Client: How does a nanobody grip a largely helical surface where leucines, isoleucines and a tryptophan lie among positively charged side chains? It has to cover the greasy parts while accommodating the charges. My target is small ribosomal subunit protein uS15c from Cycas taitungensis.

Target sequence: MPKNSPIRSSLILKERRRSVESQIYHLTDRILRLTHHLELHRRDYSSQRGLWQILGKRKRLLVYLSKRNRPRYEDLIGQLSIRGLKIR

Starting nanobody: EVQLLESGGGEVQPGGSLRLSCAASGFLFHLYTYHWYRQAPGKQREWVSTIDPFDDTDYAESVKGRFTISRDNAKNTLYLQMSSLRAEDTAVYYCAREDLGPYIKFVWGQGTLVTVKP

Predicted structure:
Amino acid sequence: MPKNSPIRSSLILKERRRSVESQIYHLTDRILRLTHHLELHRRDYSSQRGLWQILGKRKRLLVYLSKRNRPRYEDLIGQLSIRGLKIR
Amino acid sequence: EVQLLESGGGEVQPGGSLRLSCAASGFLFHLYTYHWYRQAPGKQREWVSTIDPFDDTDYAESVKGRFTISRDNAKNTLYLQMSSLRAEDTAVYYCAREDLGPYIKFVWGQGTLVTVKP
Repeated sequence: MPKNSPIRSSLILKERRRSVESQIYHLTDRILRLTHHLELHRRDYSSQRGLWQILGKRKRLLVYLSKRNRPRYEDLIGQLSIRGLKIR
Repeated sequence: EVQLLESGGGEVQPGGSLRLSCAASGFLFHLYTYHWYRQAPGKQREWVSTIDPFDDTDYAESVKGRFTISRDNAKNTLYLQMSSLRAEDTAVYYCAREDLGPYIKFVWGQGTLVTVKP
């Protein structure tokens, strides 16, 4: 059963505009690929550090989007099915 | 596959304290986000606390100031320090590991029972 949703037309348009959403999509893809790589290459410490850095960058962009435009943030979270940030 | 095993549950008086532990057997413990959840009899499982790879923590309002989440990366162990316990804290407590990918999946522990006597 597929777990991934295809990118919707509105998100594709935002991606073509080099939006924050596009950056978060690219980082999420890199996280997936790097996690799969590390399953096979557990001693690749350079890749482990890279994964740590990418996780941090995605978190910072998500924080930025959640503050800048809450509706866009909520839409992105739903499309990616990732855990939403805590909002106080 | 990672396995999570909680311990430290038991019976305690109101106002008392317990420390729960969650031992993880997995690879890359330090890069994952971990949670505590709890489920009281007849109720839905509810979120209690979270700690992420950057040591950012968060708590449900019902436990703020009384519970502290922490971890020891050298021991691959997650903790929940509980104090000022109340009857409503009675529940089975579960640790969970959140996947890193775009589709969130949790790996759950077996749970440990905490009973606060009325």

Consultant: Every structure and binding effect here is computed rather than measured. Numbering runs sequentially along each chain, with no antibody scheme.

Initially, the binder's CDR1 places Phe27 against target Arg42, Leu28 against target Leu38 and Gln48, and Leu31 against target Leu51 and Trp52. In CDR2, Phe54 covers target Trp52, Leu55, Gly56 and Lys59, while binder Asp52 and Asp56 form salt bridges with that lysine. CDR3 reaches target Thr28, Leu55, Arg58 and the stretch from Ser81 to Arg83.

Client: Should Glu98Asp+Gly101Asp go forward into affinity maturation?

Consultant: No; it is predicted to undermine binding severely. In CDR3, Glu98 starts with a salt bridge to target Arg83, and Gly101 grazes target Arg58 and Ile82. The variant has no reliable placement. A shorter reach at 98 or added charge at 101 could be responsible.

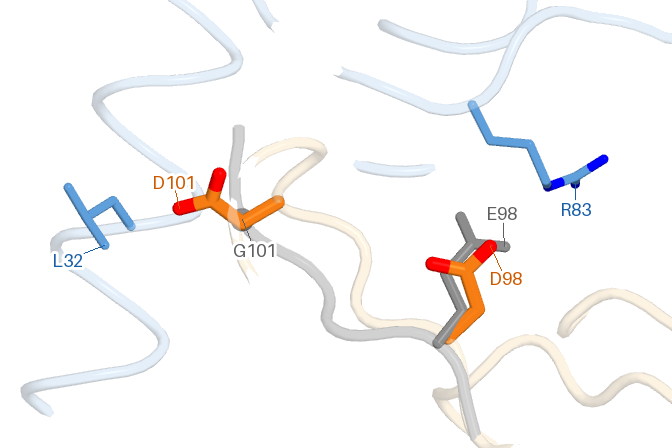
Glu98Asp+Gly101Asp is overlaid on the earlier pose near target Leu32 and Arg83, with old side chains gray, new ones orange and target residues blue. Dashes in these pictures mark polar contacts in a single prediction; some don't hold up in repeat predictions, and the text doesn't count them.

Client: Is the Tyr103Leu+Ile104Thr variant a poorer binder than the running best?

Consultant: No, it is modelled as equivalent, so the start stays. Binder Thr104 only brushes target Ile82 and Arg83, where isoleucine packs. However, the backbone hydrogen bond with target Ser81 passes from CDR3 position 104 to 103, which may compensate.

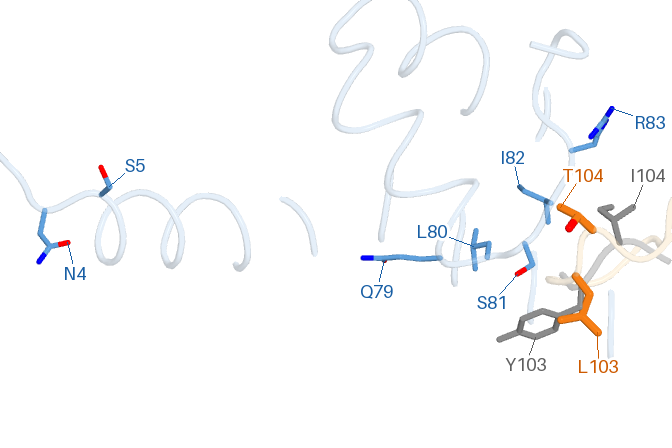
Tyr103Leu+Ile104Thr is shown with target Asn4, Ser81, Ile82 and Arg83.

Client: Might Leu31Met+Thr50Tyr+Asp56Glu be expected to bind more poorly?

Consultant: No; predicted binding is similar. Binder Met31 adds target Gln48 and Leu55 to leucine's contacts. In CDR2, Tyr50 hydrogen-bonds to target Arg83, which threonine hardly reaches, and Glu56 keeps the bridge to target Lys59. The extra contacts bring no evident gain, and nothing carries forward.

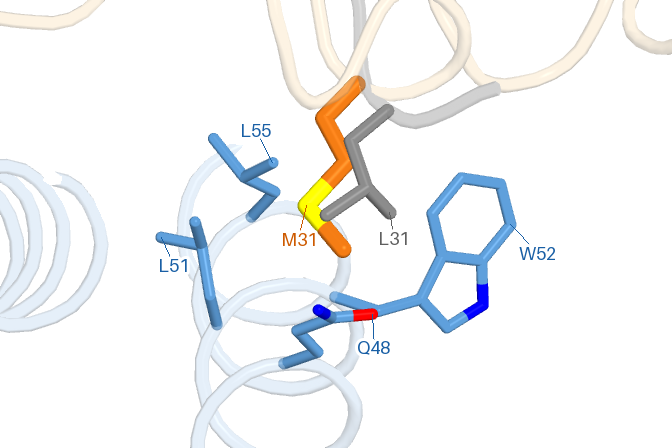
Leu31Met is shown with target Gln48, Leu51, Trp52 and Leu55.

Client: Should Tyr103Pro+Ile104Pro go forward?

Consultant: Optional; predicted binding seems unaffected, and the start remains the running best. Binder position 103 loses its packing on target Asn4, and 104 trades its backbone bond with target Ser81 for packing. The pose shifts, letting binder Glu98 hydrogen-bond to the target backbone at Arg83 and Gly84, perhaps offsetting the losses.

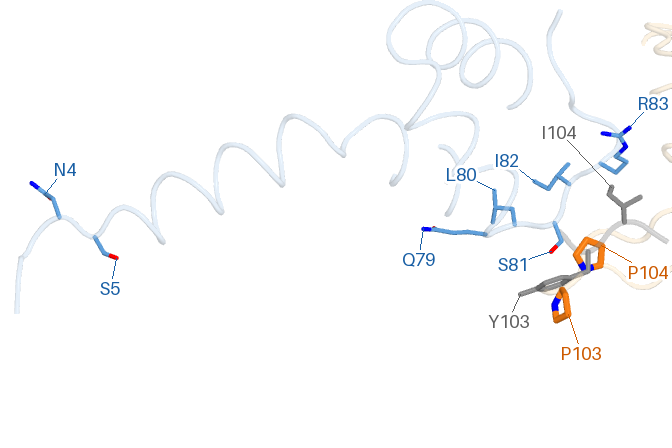
Tyr103Pro+Ile104Pro is shown with target Asn4, Ser81, Ile82 and Arg83.

Client: Is Asp56Ile+Leu100Ile+Tyr103Ser a poorer binder?

Consultant: Yes, far poorer in prediction, with no dependable pose. Binder Ile56 cannot form aspartate's salt bridge to target Lys59. Branching near the backbone at binder position 100 might disturb leucine's fit against target Leu55 and Arg58, while serine removes the ring at 103. These effects cannot be separated.

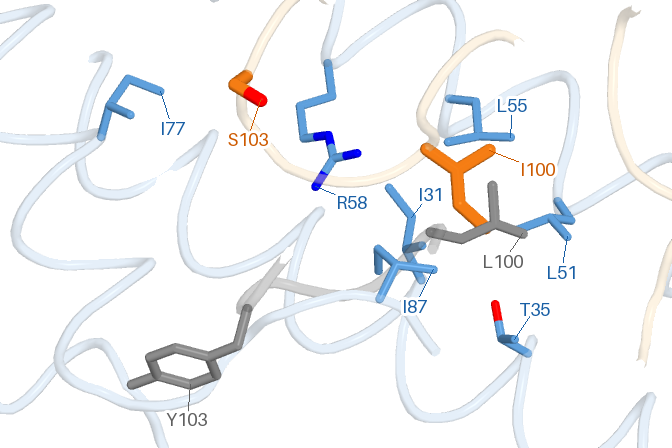
Leu100Ile+Tyr103Ser is shown with target Ile31, Leu55, Arg58 and Ile77.

Client: Might Asp55Gly+Gly101Val bind more poorly?

Consultant: No; it is expected to bind better and becomes the running best. Binder Val101 rests on target Leu32, a hydrophobic contact that glycine lacks. That is a plausible cause, although CDR2 position 55, without a lasting target contact before or after, could contribute through loop shape.

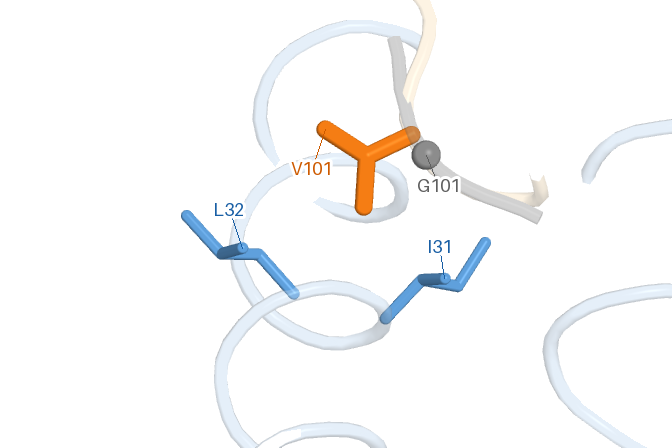
Gly101Val is shown with target Ile31 and Leu32.

Client: Should Val101Asp+Tyr103Thr be added in the next round?

Consultant: No; it seems to undermine predicted binding. Binder Asp101 still meets target Leu32, but a carboxylate probably suits that leucine less than valine does. Binder position 103 loses its faint contacts, the pose moves, and binder Leu100 loses its backbone hydrogen bond to target Arg58.

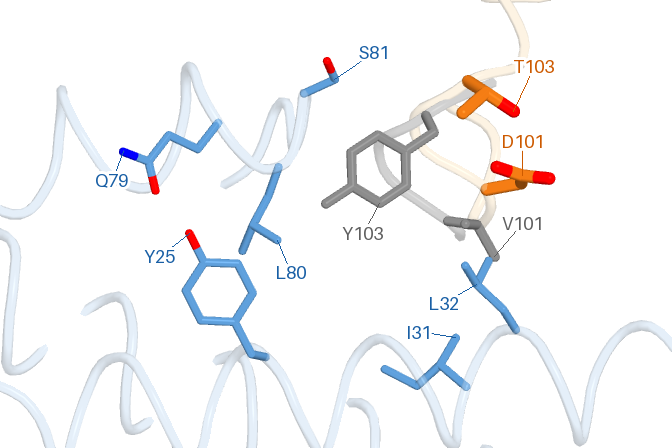
Val101Asp+Tyr103Thr is shown with target Leu32, Gln79 and Ser81.

Client: Is Leu28Asn+Phe54Leu+Tyr103Trp a poorer binder than the running best?

Consultant: Yes, it is predicted to be much poorer, and its placement is uncertain. Binder Leu28, which lies against target Gln48, turns polar, and the lightly engaged 103 grows. Losing binder Phe54's ring over target Trp52 and Gly56 may matter, but this round does not isolate it.

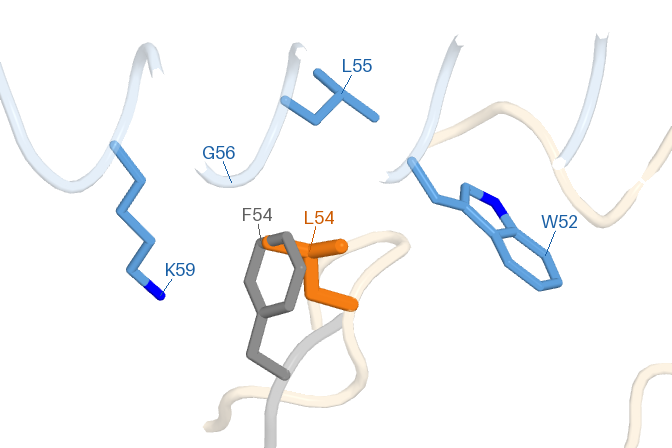
Phe54Leu is shown with target Trp52, Leu55, Gly56 and Lys59.

Client: Might Leu31Phe+Val101Leu bind more poorly?

Consultant: Yes, poorer binding is expected. Both larger side chains keep their partners, with Phe31 adding target Gln48 and Leu101 adding target Thr28. Yet binder Phe27 leaves target Leu38 and Arg42, and binder Leu28 leaves target Gln48. Added bulk may displace neighboring contacts.

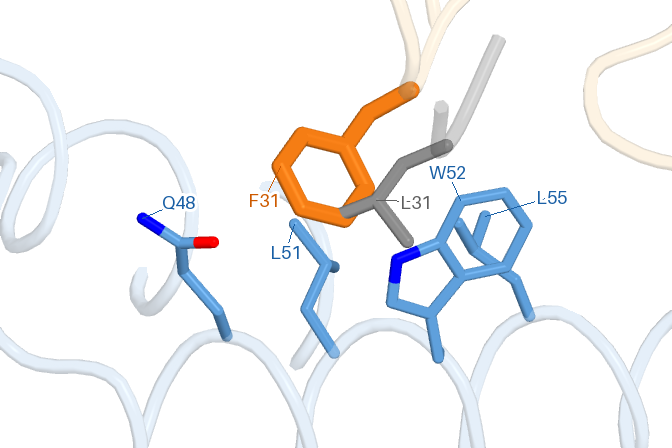
Leu31Phe is shown with target Gln48, Leu51, Trp52 and Leu55.

Client: Should His35Arg+Phe54Ile+Val101Ile go forward?

Consultant: No; modelled binding falls sharply, and no trustworthy pose emerges. CDR1 His35 has no regular target contact, but arginine adds positive charge against an already basic partner. Binder position 54 also loses its aromatic face, and 101 grows beside target Leu32. The cause remains unresolved.

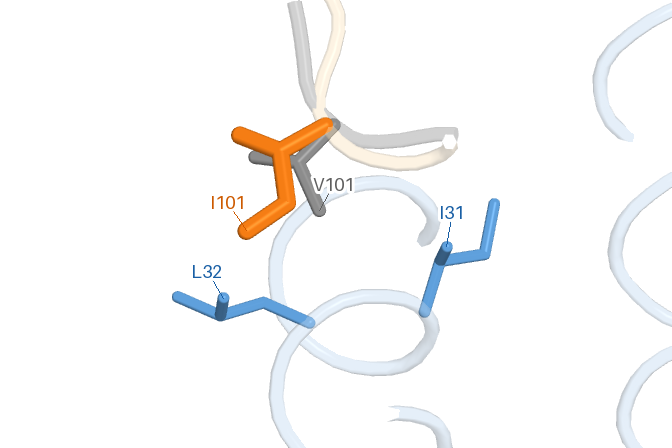
Val101Ile is overlaid on the earlier pose near target Ile31 and Leu32.

Client: Is Phe27Arg+Asp52Ser+Leu100Tyr a poorer binder?

Consultant: Yes, far poorer by prediction, with no settled geometry. Binder Arg27 could repel target Arg42, where phenylalanine packs, and binder Ser52 gives up a salt bridge to target Lys59. Tyrosine may also fit awkwardly in binder Leu100's place against target Ile31 and Leu55.

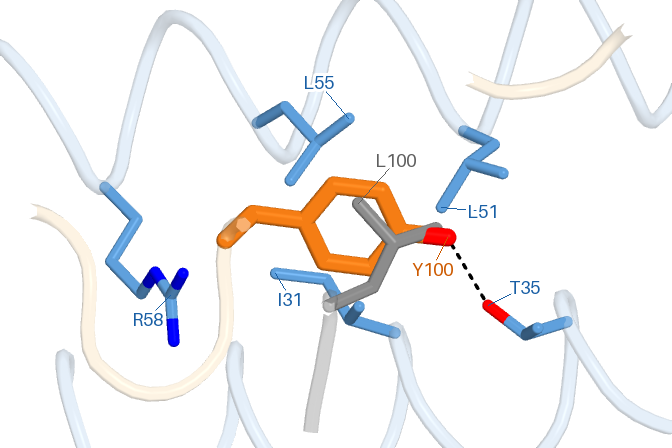
Leu100Tyr is shown with target Ile31, Thr35, Leu55 and Arg58.

Client: Might Pro102Arg+Tyr103Leu+Lys105Asn bind more poorly?

Consultant: No; better binding is predicted, and all three changes join the running best. The pose shifts, and binder position 102 trades target Thr28 for Ser81 while keeping Leu80. Binder Leu103 lies against target Arg58, whereas tyrosine only skims target Gln79 and Ser81. Binder Asn105, replacing an unengaged lysine, hydrogen-bonds to target Ser81's backbone.

Binder Val101 also gains a backbone hydrogen bond to target Arg58, and binder Ile104 reaches target Ile77. The benefit probably reflects CDR3 reseating as a whole.

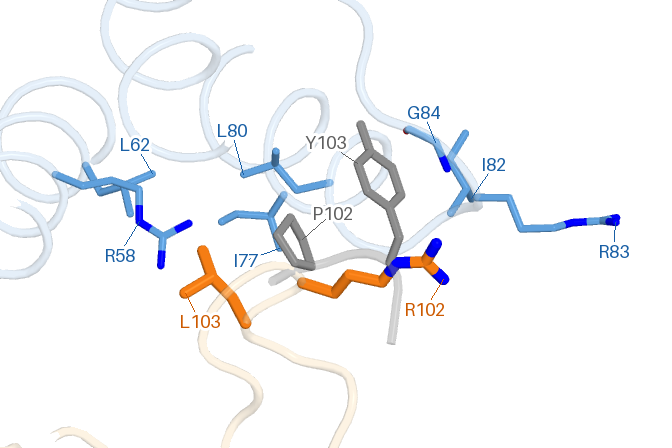
Pro102Arg+Tyr103Leu is shown with target Arg58, Leu62, Ile77 and Leu80.

Client: Should Leu100Tyr+Val101Leu be added?

Consultant: No; it is predicted to weaken binding greatly. Binder position 100 exchanges target Leu55 for Ile31, and although 101 stays on target Leu32, both lose their backbone bonds to target Arg58. The pose shifts and binder Phe27 disengages, suggesting that the larger pair fits badly.

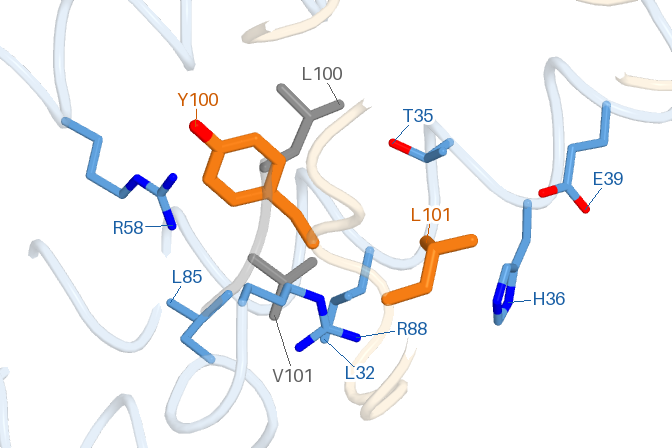
Leu100Tyr+Val101Leu is shown with target Leu32, Thr35, Glu39 and Arg58.

Client: Is Leu100Tyr+Leu103Ile+Asn105Thr a poorer binder?

Consultant: Yes, computed binding is much poorer. Binder Tyr100 touches target Ile31 and Leu55, but in the altered pose, binder positions 100, 101 and 103 all release target Arg58. Binder Thr105 lacks asparagine's bond to target Ser81. Tyrosine at 100 is a recurring suspect, though it has not appeared alone.

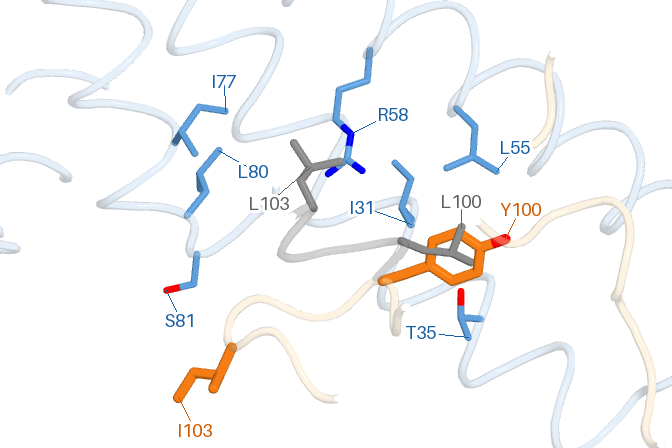
Leu100Tyr+Leu103Ile is shown with target Ile31, Leu55, Arg58 and Ser81.

Client: Might Leu31Phe+Ile104Gly bind more poorly?

Consultant: No; similar binding is expected, and the running best stands. Binder Gly104 gives up target Ile77 and Ser81, binder Phe27 disengages, and binder Val101 loses its bond to target Arg58. New packing may compensate, including binder Phe31 on target Gln48 and Leu55, and binder Leu100 on target Ile31.

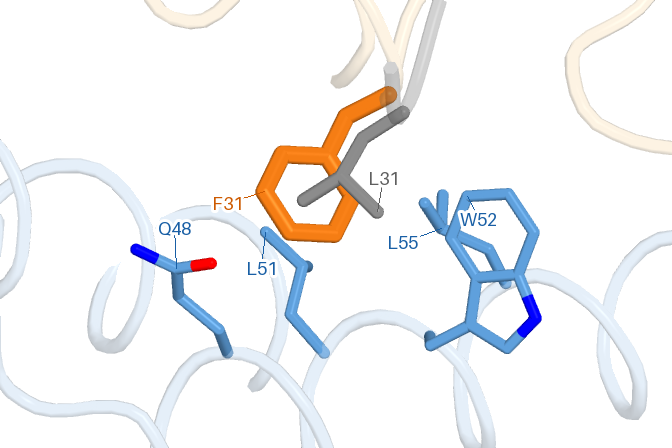
Leu31Phe is shown with target Gln48, Leu51, Trp52 and Leu55.

Client: Should Val101Ile+Asn105Tyr go forward?

Consultant: Optional; modelled binding seems unaffected, so it is left out. Binder Ile101 spreads from target Leu32 onto Thr28 and Ile31 but lacks valine's backbone bond to target Arg58. Binder Tyr105 loses the bond to target Ser81 and just grazes Leu85. Wider packing may balance the missing hydrogen bonds.

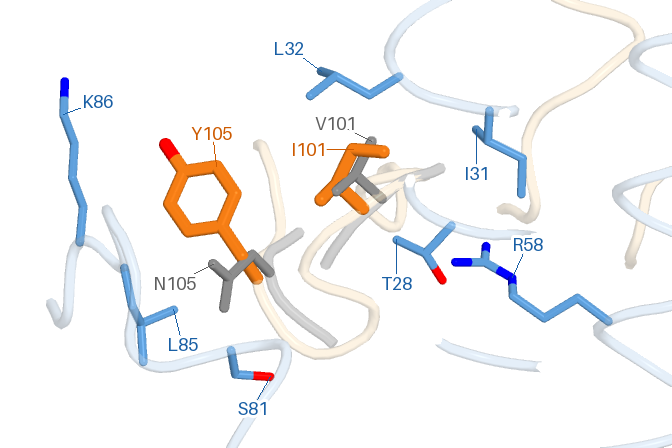
Val101Ile+Asn105Tyr is shown with target Thr28, Leu32, Ser81 and Leu85.

Client: Is Phe27Val+Phe54Trp+Leu103Arg a poorer binder?

Consultant: Yes, it is predicted to be poorer. Binder Val27 retains target Arg42 but loses Leu38, and binder Trp54 covers the same residues as phenylalanine. Binder Arg103 leaves target Arg58, possibly through repulsion, for target Ser81 through Arg83, while binder Ile104 loses target Ile77. New hydrogen bonds to the target backbone apparently do not compensate.

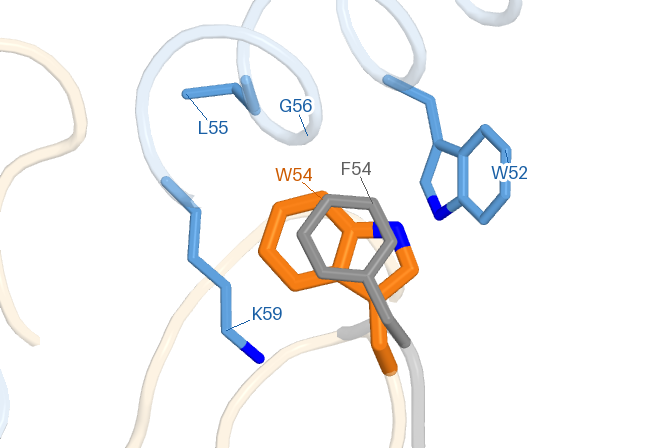
Phe54Trp is shown with target Trp52, Leu55, Gly56 and Lys59.

Client: Might Asp52Asn+Val101Pro+Leu103Phe bind more poorly?

Consultant: Yes, far poorer binding is expected, with no credible pose to interpret. Binder Asn52 lacks the charge that pairs with target Lys59. Proline at 101 and a ring at 103 could also distort the CDR3 segment that holds target Arg58.

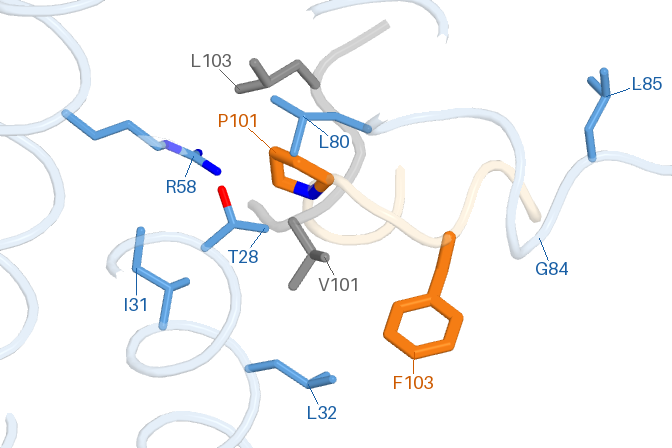
Val101Pro+Leu103Phe is shown with target Leu32, Arg58 and Leu80.

Client: Should His30Gln+Asp52Glu+Pro53Val go forward?

Consultant: No; predicted binding drops steeply. Binder Gln30 loses histidine's hydrogen bond to target Gln48. Binder Glu52 keeps the bridge to target Lys59, and binder Val53 meets target Trp52 more fully than proline does. However, the pose shifts, binder Phe27 disengages, and binder Phe54 loses target Lys59. A longer acid or the missing proline may reshape CDR2.

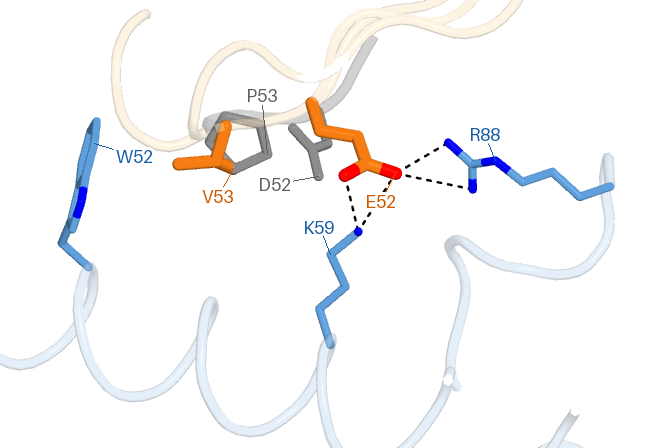
Asp52Glu+Pro53Val is shown with target Trp52, Lys59 and Arg88.

Client: Which design is best overall?

Consultant: The one carrying Asp55Gly+Gly101Val+Pro102Arg+Tyr103Leu+Lys105Asn. It is predicted to bind far better than the start, with a confidently modelled interface.

Final sequence: EVQLLESGGGEVQPGGSLRLSCAASGFLFHLYTYHWYRQAPGKQREWVSTIDPFGDTDYAESVKGRFTISRDNAKNTLYLQMSSLRAEDTAVYYCAREDLVRLINFVWGQGTLVTVKP

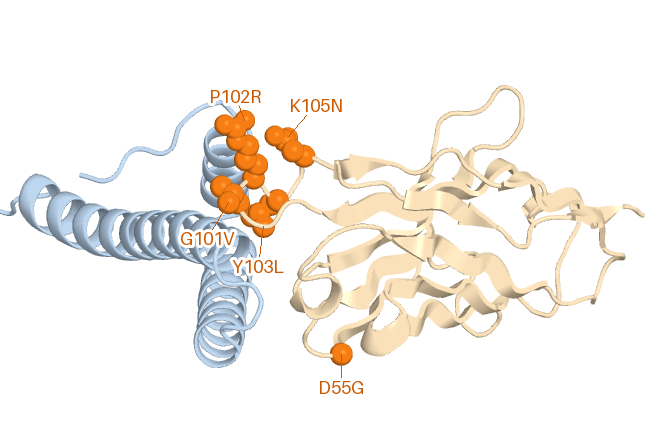
The whole final complex shows the target in pale blue and the binder in pale orange, with side chains that differ from the start as orange spheres.

Client: What does this target want from a binder?

Consultant: The predictions favor hydrophobic cover for its helices, with polar partners alongside. Because changes come in groups, individual preferences are inferences. In CDR1, the favored design has Phe27, Leu28 and Leu31 over target Leu38, Arg42, Gln48, Leu51 and Trp52, with binder His30 supplying a hydrogen bond. In CDR2, it has Phe54 against target Trp52 and Leu55, flanked by binder Asp52 and Asp56 pairing with target Lys59; glutamate appears tolerated at 56.

In CDR3, the predictions favor leucine at 100 on target Leu55 and valine or isoleucine at 101 on target Leu32, with the binder's backbone hydrogen-bonding to target Arg58. Binder Arg102, Leu103 and Asn105 are favored together, while 104 accepts varied side chains.

They disfavor combinations that put tyrosine at binder position 100 or aspartate or proline at 101, or that replace binder Phe27, Asp52 or Phe54. Extra bulk deserves particular caution when it costs existing contacts elsewhere.